Side-chain swaps in a minibinder against a Sorangium ChrR-like protein

The target was a Sorangium protein similar to the transcription negative regulator ChrR.

Target sequence: MPVQLPFIIANVATMAAHPESVPWRRLREGVEIHRLYGSSDAGASAALLRYAPGASVPQHVHRGHEHIFVLTGSQSDERGHHRAGTLVMNAPGSRHSVSSAEGCIVLAIWEQPVVFI

Starting binder sequence: DKALEKEIKSLWKLDRKLLKKDGDRIIKKVEGKSVKEAEKIFKREFKKAGFSPSHAKNLAANWAGMSLDDIKEMAEAAKKGVDSPLLKSGIQ

Here is the predicted structure of the unmutated complex.
Amino acid sequence: MPVQLPFIIANVATMAAHPESVPWRRLREGVEIHRLYGSSDAGASAALLRYAPGASVPQHVHRGHEHIFVLTGSQSDERGHHRAGTLVMNAPGSRHSVSSAEGCIVLAIWEQPVVFI
Amino acid sequence: DKALEKEIKSLWKLDRKLLKKDGDRIIKKVEGKSVKEAEKIFKREFKKAGFSPSHAKNLAANWAGMSLDDIKEMAEAAKKGVDSPLLKSGIQ
């Protein structure tokens, strides 16, 4: 369903602060998702991702810009350890894997879906 | 990047071909296994099917973290010759 008017989500920080009220869906082992807008098929989308302690996402390729804002906890990739308050940008063509020893909630914004290859 | 998109489409073709030909058999092998055990089985099957070492490694890690129902859905789509969002998107 295309978005034809301004799309406003007023409570993203509140969702991260009170995660028990968010309707998480299992994305994969140890990682849950709450999609905010867009679809997984093509084009722009955004979601909250929740990593359980010890969870990881295997290497994937970015087809467009990916912006990750860490809302709670922390996560690590090949470029370092990213605590809450950190904004990470992953450029098109880049590849990385992500892990979270303590667990985290992040806001993810994608220009295009990522690909596991 | 044209080269990246060509690589992605080529690998998706290999994945669909494997799912159509061997998907049900592989699904039975991983049923009831831990994530780590499933990952090893997927990796072995992908290498046997001729996937490059890097694609076999990355795809095995991805599929091992997916639910078995999602993998079954990909296999059914491949048999019907239709695209599956689960195959083409890394983050559903």
């Amino acid at each position: 369903m295309p978005v034809q008017l301004p799309f406003i989500i007023a409570n993203v920080a509140t969702m991260a602060a009170h995660p028990e009220s968010v309707p998480w869906r299992r994305l994969r082992e140890g990682v849950e998702i709450h999609r905010l807008y867009g679809s997984s098929d093509a084009g722009a989308s955004a979601a909250l991702l929740r990593y359980a302690p010890g969870a990881s996402v295997p290497q994937h390729v970015h087809r467009g810009h990916e912006h990750i804002f860490v809302l709670t906890g922390s996560q690590s990739d090949e470029r370092g350890h990213h605590r809450a308050g950190t904004l990470v940008m992953n450029a098109p063509g880049s590849r990385h894997s992500v892990s979270s020893a303590e667990g985290c909630i992040v806001l993810a914004i994608w220009e295009q879906p990522v690909v596991f290859i | 990047d044209k080269a990246l998109e060509k690589e992605i489409k080529s690998l998706w073709k290999l994945d669909r071909k494997l799912l159509k030909k061997d998907g049900d058999r592989i699904i039975k092998k991983v049923e009831g296994k831990s994530v780590k055990e499933a990952e090893k089985i997927f990796k072995r099957e992908f290498k046997k099917a001729g996937f490059s070492p890097s694609h076999a490694k990355n795809l095995a890690a991805n599929w091992a973290g997916m639910s078995l129902d999602d993998i079954k859905e990909m296999a059914e789509a491949a048999k019907k010759g239709v695209d599956s969002p689960l195959l083409k998107s890394g983050i559903q």

All structures and binding outcomes were predicted by computer, and none was measured.

(1) The starting binder served as the initial reference. N58D replaced its Asn58, in helix 3, which lay against target Ile117 and hydrogen-bonded to that residue's backbone. With this swap, predicted affinity fell sharply. The mutant could not be placed reliably, perhaps because aspartate added a charge and lacked the amide's hydrogen-bond donor.

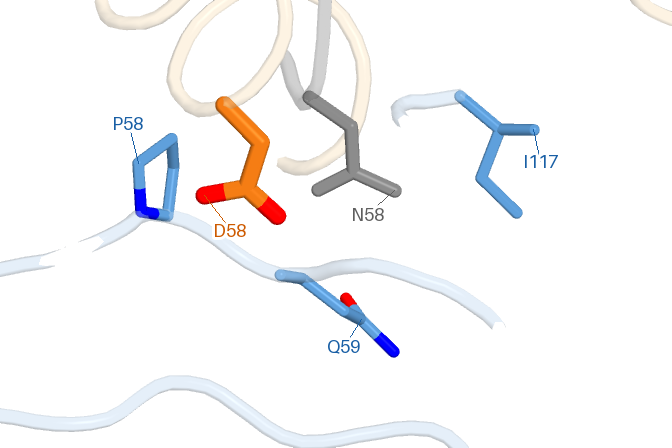
N58D, with the old side chain in gray, the new one in orange and target Pro58, Gln59 and Ile117 in blue. In every panel, a dashed line is a polar contact in that particular model; a bond that most other predictions lack is treated as absent in the text.

(2) V35E and H55I changed binder Val35 (helix 2), which touched target Glu29, and binder His55 (helix 3), which touched target Ile117. In predicted binding, the pair underperformed the reference. Glu35 brought a like charge against target Glu29, Ile55 made no lasting contact, and binder Ile91 lost its hydrogen bond to target Arg35. Either swap could have been responsible.

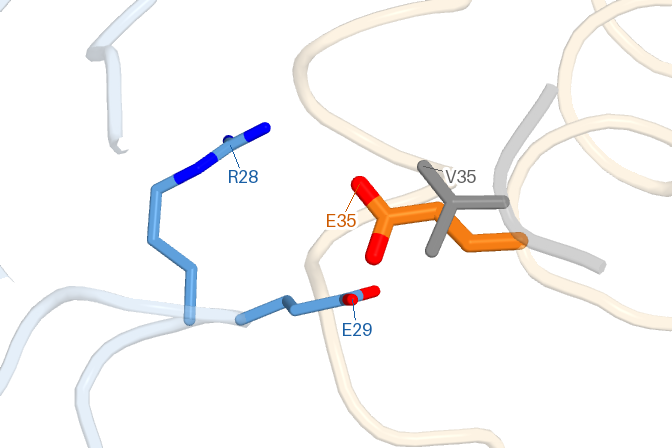
V35E beside target Arg28 and Glu29.

(3) N62D altered binder Asn62 (helix 3), which rested on target Phe116 and hydrogen-bonded through its backbone to target Arg28. Once it was made, the binder was expected to bind far worse. No dependable complex emerged. Despite the nearby arginine, a carboxylate may have been costly to bury beside the aromatic ring.

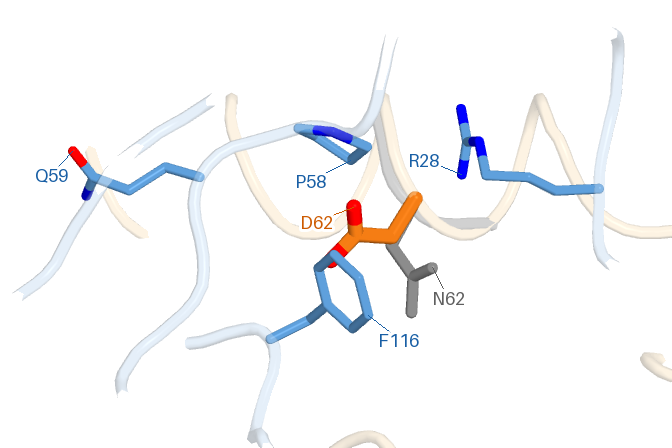
N62D superimposed on the earlier design's pose, with target Arg28, Pro58, Gln59 and Phe116.

(4) S67L replaced Ser67, a binder loop residue that grazed target Arg26. The mutant's modelled grip was tighter than before, and it became the reference. Leu67 lay against Arg26, probably covering the nonpolar part of that side chain. Binder Asn62 also gained a hydrogen bond to target Arg28, while binder Gly65 lost one to target Arg26.

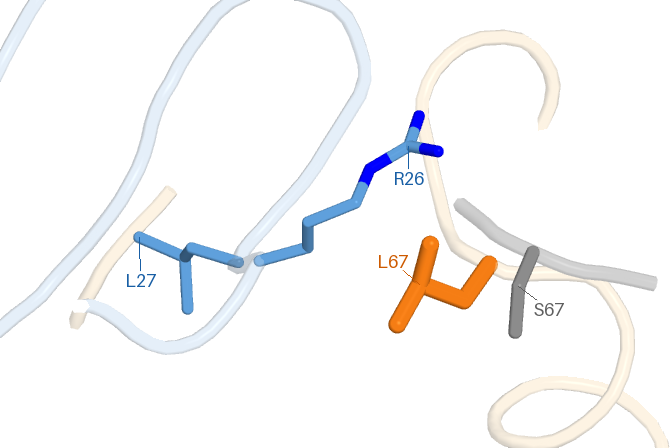
S67L beside target Arg26 and Leu27.

(5) N58M and K88Y changed binder Asn58, the partner of target Ile117, and binder Lys88, a loop residue that brushed target Val114. According to the model, they likely diminished binding greatly. No reliable pose was found. Loss of the Asn58 amide would fit both this result and N58D, but a cost from Tyr88 could not be excluded.

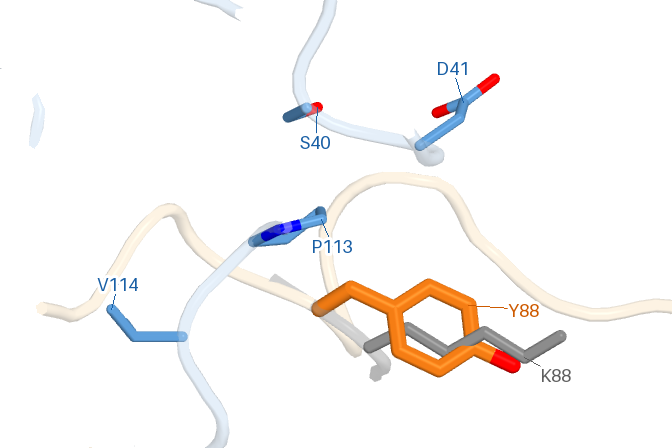
K88Y superimposed on the earlier design's pose, with target Ser40, Asp41, Pro113 and Val114.

(6) L11Y enlarged binder Leu11 (helix 1), which sat against target Ile117. The mutant was predicted to keep roughly the affinity of the reference and was not adopted. Tyr11 met the same isoleucine, suggesting that its ring supplied a comparable nonpolar surface.

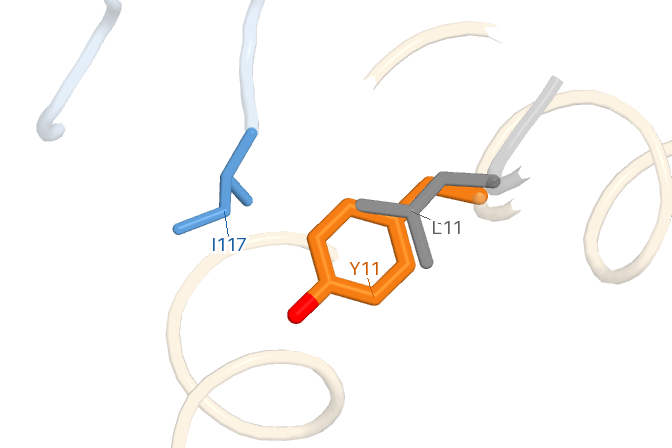
L11Y beside target Ile117.

(7) L11G removed the same binder side chain from its place against target Ile117. With this swap, computed affinity dropped steeply. Gly11 had no stable contact, although hydrogen bonds appeared from binder Asn58 and Gly65 to target Gln59 and Arg26, respectively. Unlike leucine or tyrosine, glycine probably left Ile117 uncovered, and it may also have destabilized the helix.

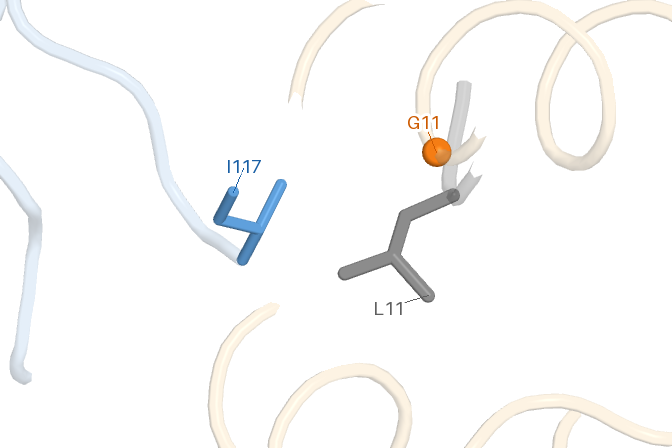
L11G beside target Ile117.

(8) G65W replaced binder Gly65 (helix 3), which shared a backbone-to-backbone hydrogen bond with target Glu29. Its predicted binding stood far below that of the reference. The binding geometry became uncertain, plausibly because so close an approach left no room for an indole ring.

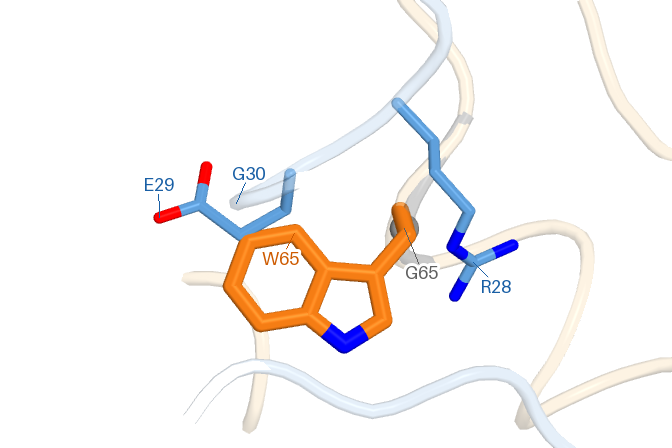
G65W superimposed on the earlier design's pose, with target Arg28, Glu29 and Gly30.

(9) L59Q altered binder Leu59 (helix 3), which only skimmed target Phe116. Once it was made, the binder was expected to bind better, and this mutant became the reference, retaining S67L. Gln59 touched Phe116 just as lightly, so the contacts did not explain the gain.

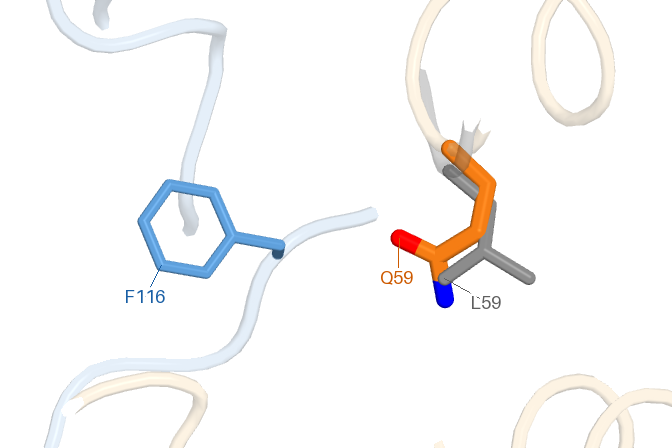
L59Q beside target Phe116.

(10) G90L added a side chain to binder loop residue Gly90, then in marginal contact with target Phe116. The modelled grip was looser than before. Yet Leu90 reached target Val57, His60, Val114 and Phe116 and formed a backbone hydrogen bond with Val114. Further hydrogen bonds appeared elsewhere, and binder Ile91 traded target Leu27 for Trp110. The added contacts may not have repaid strain in a loop suited to glycine.

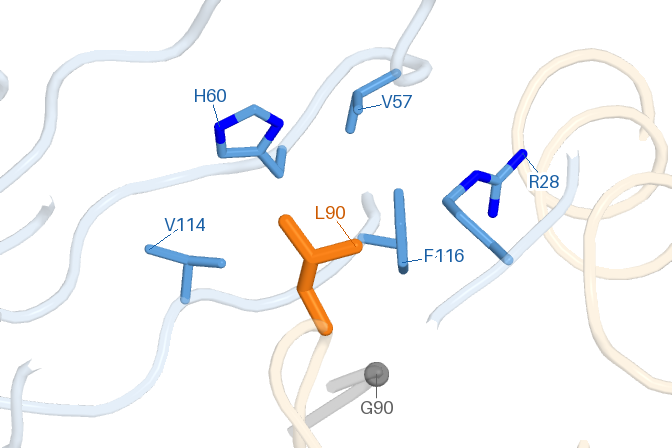
G90L among target Arg28, Val57, His60, Val114 and Phe116.

(11) E39R reversed the charge of binder Glu39 (helix 2), which had no persistent target contact. The model indicated little or no effect on binding, and the reference was kept. Arg39 also stayed clear of the target, which probably explained the tolerance, although some binder loop contacts shifted.

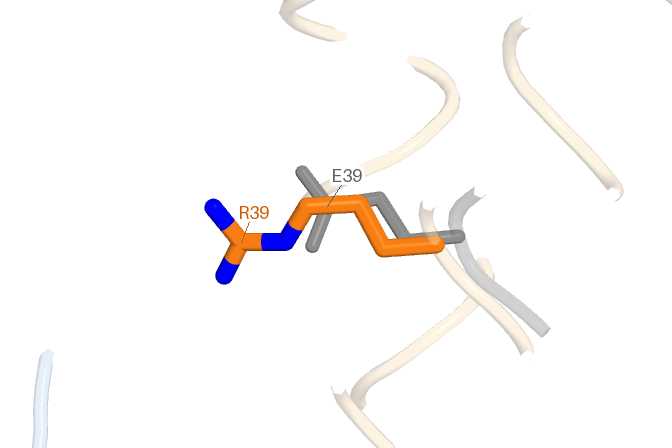
E39R, with no target residue close enough to be drawn.

(12) N62L replaced binder Asn62, which now made two kinds of hydrogen bond to target Arg28, through backbone and side chain, and touched target Phe116. The mutant was predicted to lose affinity. Leu62 contacted target Pro58 and Phe116, but the bonds to Arg28 disappeared, and binder Ile8 left target Arg63. Nonpolar contact apparently could not substitute for the neutral amide.

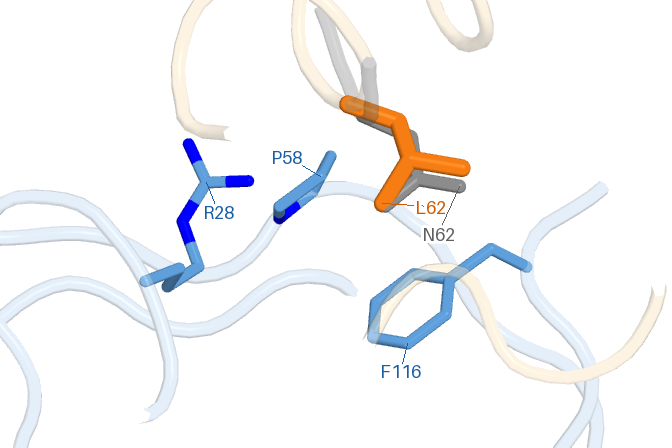
N62L beside target Arg28, Pro58 and Phe116.

(13) R25K and Q92P changed binder Arg25 (helix 1), which made no regular target contact, and the binder's terminal Gln92, whose backbone hydrogen-bonded to the target's own Arg25. With these swaps, predicted affinity increased, and both joined the reference. Lys25 remained off the interface, while Pro92 kept the bond and settled against target Leu27. Binder Ile91 exchanged target Leu27 for Trp110 and bonded to target Arg35, and binder Gly90 regained its backbone bond with target Val114. Proline may have ordered the tail, but neither swap was tested alone.

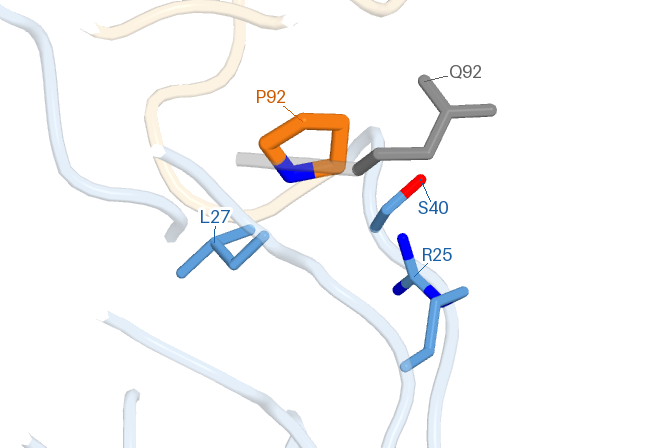
Q92P beside target Arg25, Leu27 and Ser40.

(14) N62W and G65H enlarged binder Asn62, which engaged target Arg28 and Phe116, and binder Gly65, which bonded to target Glu29. The pair fell far short of the reference in predicted binding. Trp62 touched target Leu27, Arg28, Pro58 and Phe116, while His65 bonded to target Arg26 and Arg28 and touched Glu29. Both positions lost their original hydrogen bonds, however. Crowding was a plausible cause, though the two effects could not be separated.

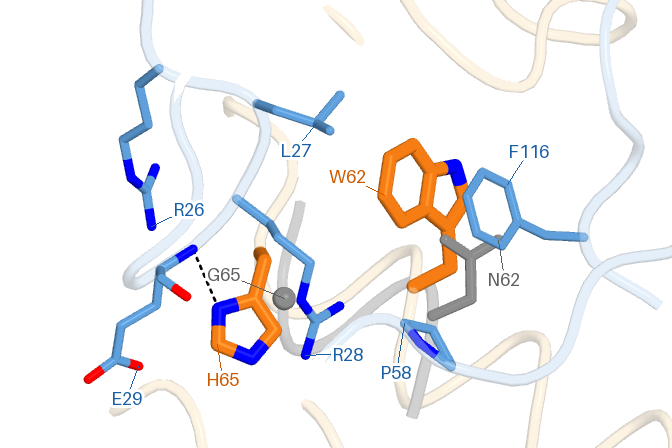
N62W and G65H among target Arg26, Leu27, Arg28, Glu29, Pro58 and Phe116.

(15) L4F replaced binder Leu4 (helix 1), which leaned on target Val61. With it in place, the binder was expected to bind much worse. Phe4 still met Val61, but contacts were gained and lost elsewhere, with binder Glu7 leaving target Ile117 and binder Ile91 leaving target Arg35 and Pro113. The larger ring may have shifted the binder's seating.

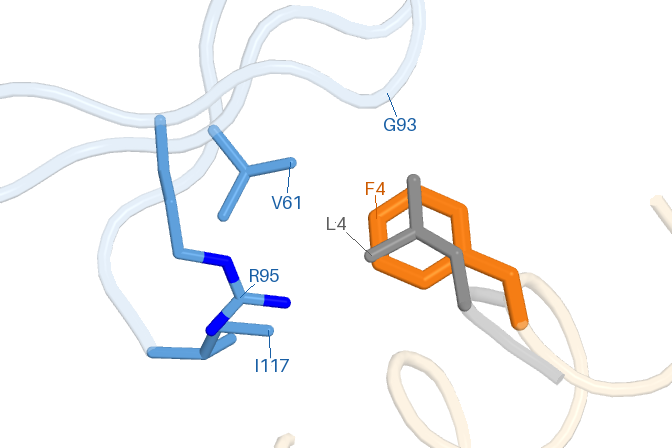
L4F beside target Val61, Gly93, Arg95 and Ile117.

(16) L67R replaced binder Leu67, the loop residue lying on target Arg26. The modelled grip was far looser than before. Arg67 kept that contact but brought two positive charges together, which probably repelled each other. Binder Ile91 also lost target Arg35, Trp110 and Pro113.

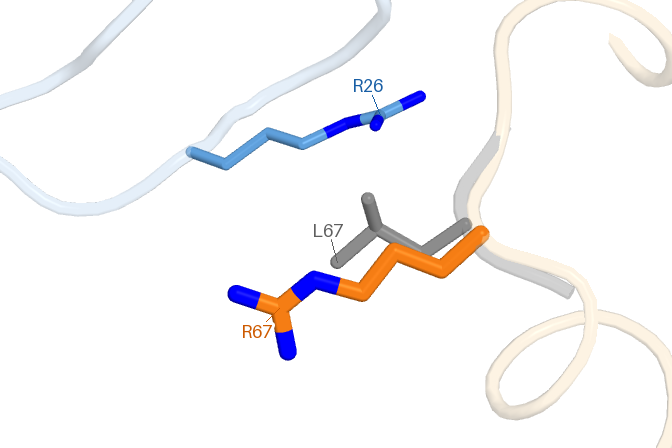
L67R beside target Arg26.

(17) L67D put a negative charge where binder Leu67 met target Arg26. By the model's account, it likely diminished binding. Asp67 scarcely reached Arg26 and formed no salt bridge. Together with the serine and arginine results, this suggested that the site favored nonpolar coverage over either charge.

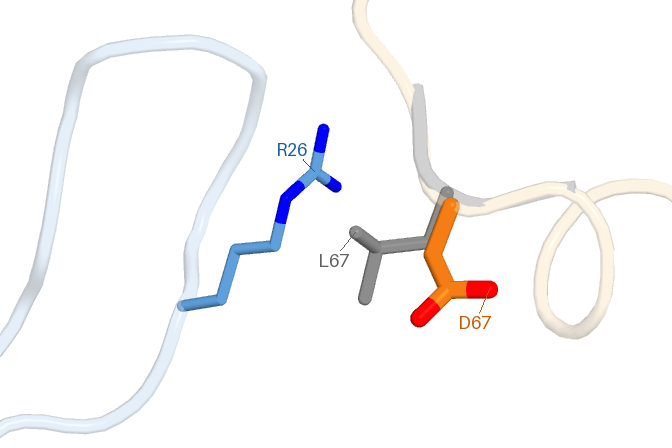
L67D beside target Arg26.

The best design was mutant 13, which carried R25K, L59Q, S67L and Q92P. Its interface was modelled with confidence, and it was predicted to bind far better than the starting binder.

Final binder sequence: DKALEKEIKSLWKLDRKLLKKDGDKIIKKVEGKSVKEAEKIFKREFKKAGFSPSHAKNQAANWAGMLLDDIKEMAEAAKKGVDSPLLKSGIP

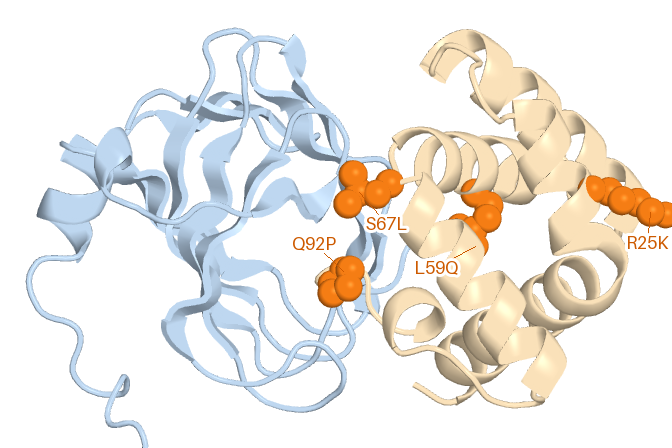
The whole final complex, with the target in pale blue, the binder in pale orange and side chains that differ from the start as orange spheres.

Overall, the predictions favored a nonpolar face on binder helix 1, with leucine rather than phenylalanine at position 4 against target Val61, and leucine or tyrosine at position 11 against target Ile117. Binder Ile8 and Trp12 covered target Val115, and binder Glu5 and Glu7 formed salt bridges with target Arg63 and Arg95, although these positions were never varied. In helix 3, the predictions favored neutral amides at 58, beside target Gln59 and Ile117, and at 62, bonded to target Arg28. They also preferred glycine at 65 against target Glu29 and, for unclear reasons, glutamine at 59.

In the binder's loops, the favored arrangement placed Leu67 on target Arg26 and a tail of Gly90, Ile91 and Pro92 along target Val114, Trp110 and Leu27, held by backbone hydrogen bonds. The predictions disfavored aspartate at binder positions 58 and 62, either charge at 67, loss of the side chain at 11, and bulk at 65 or 90, even where it added contacts.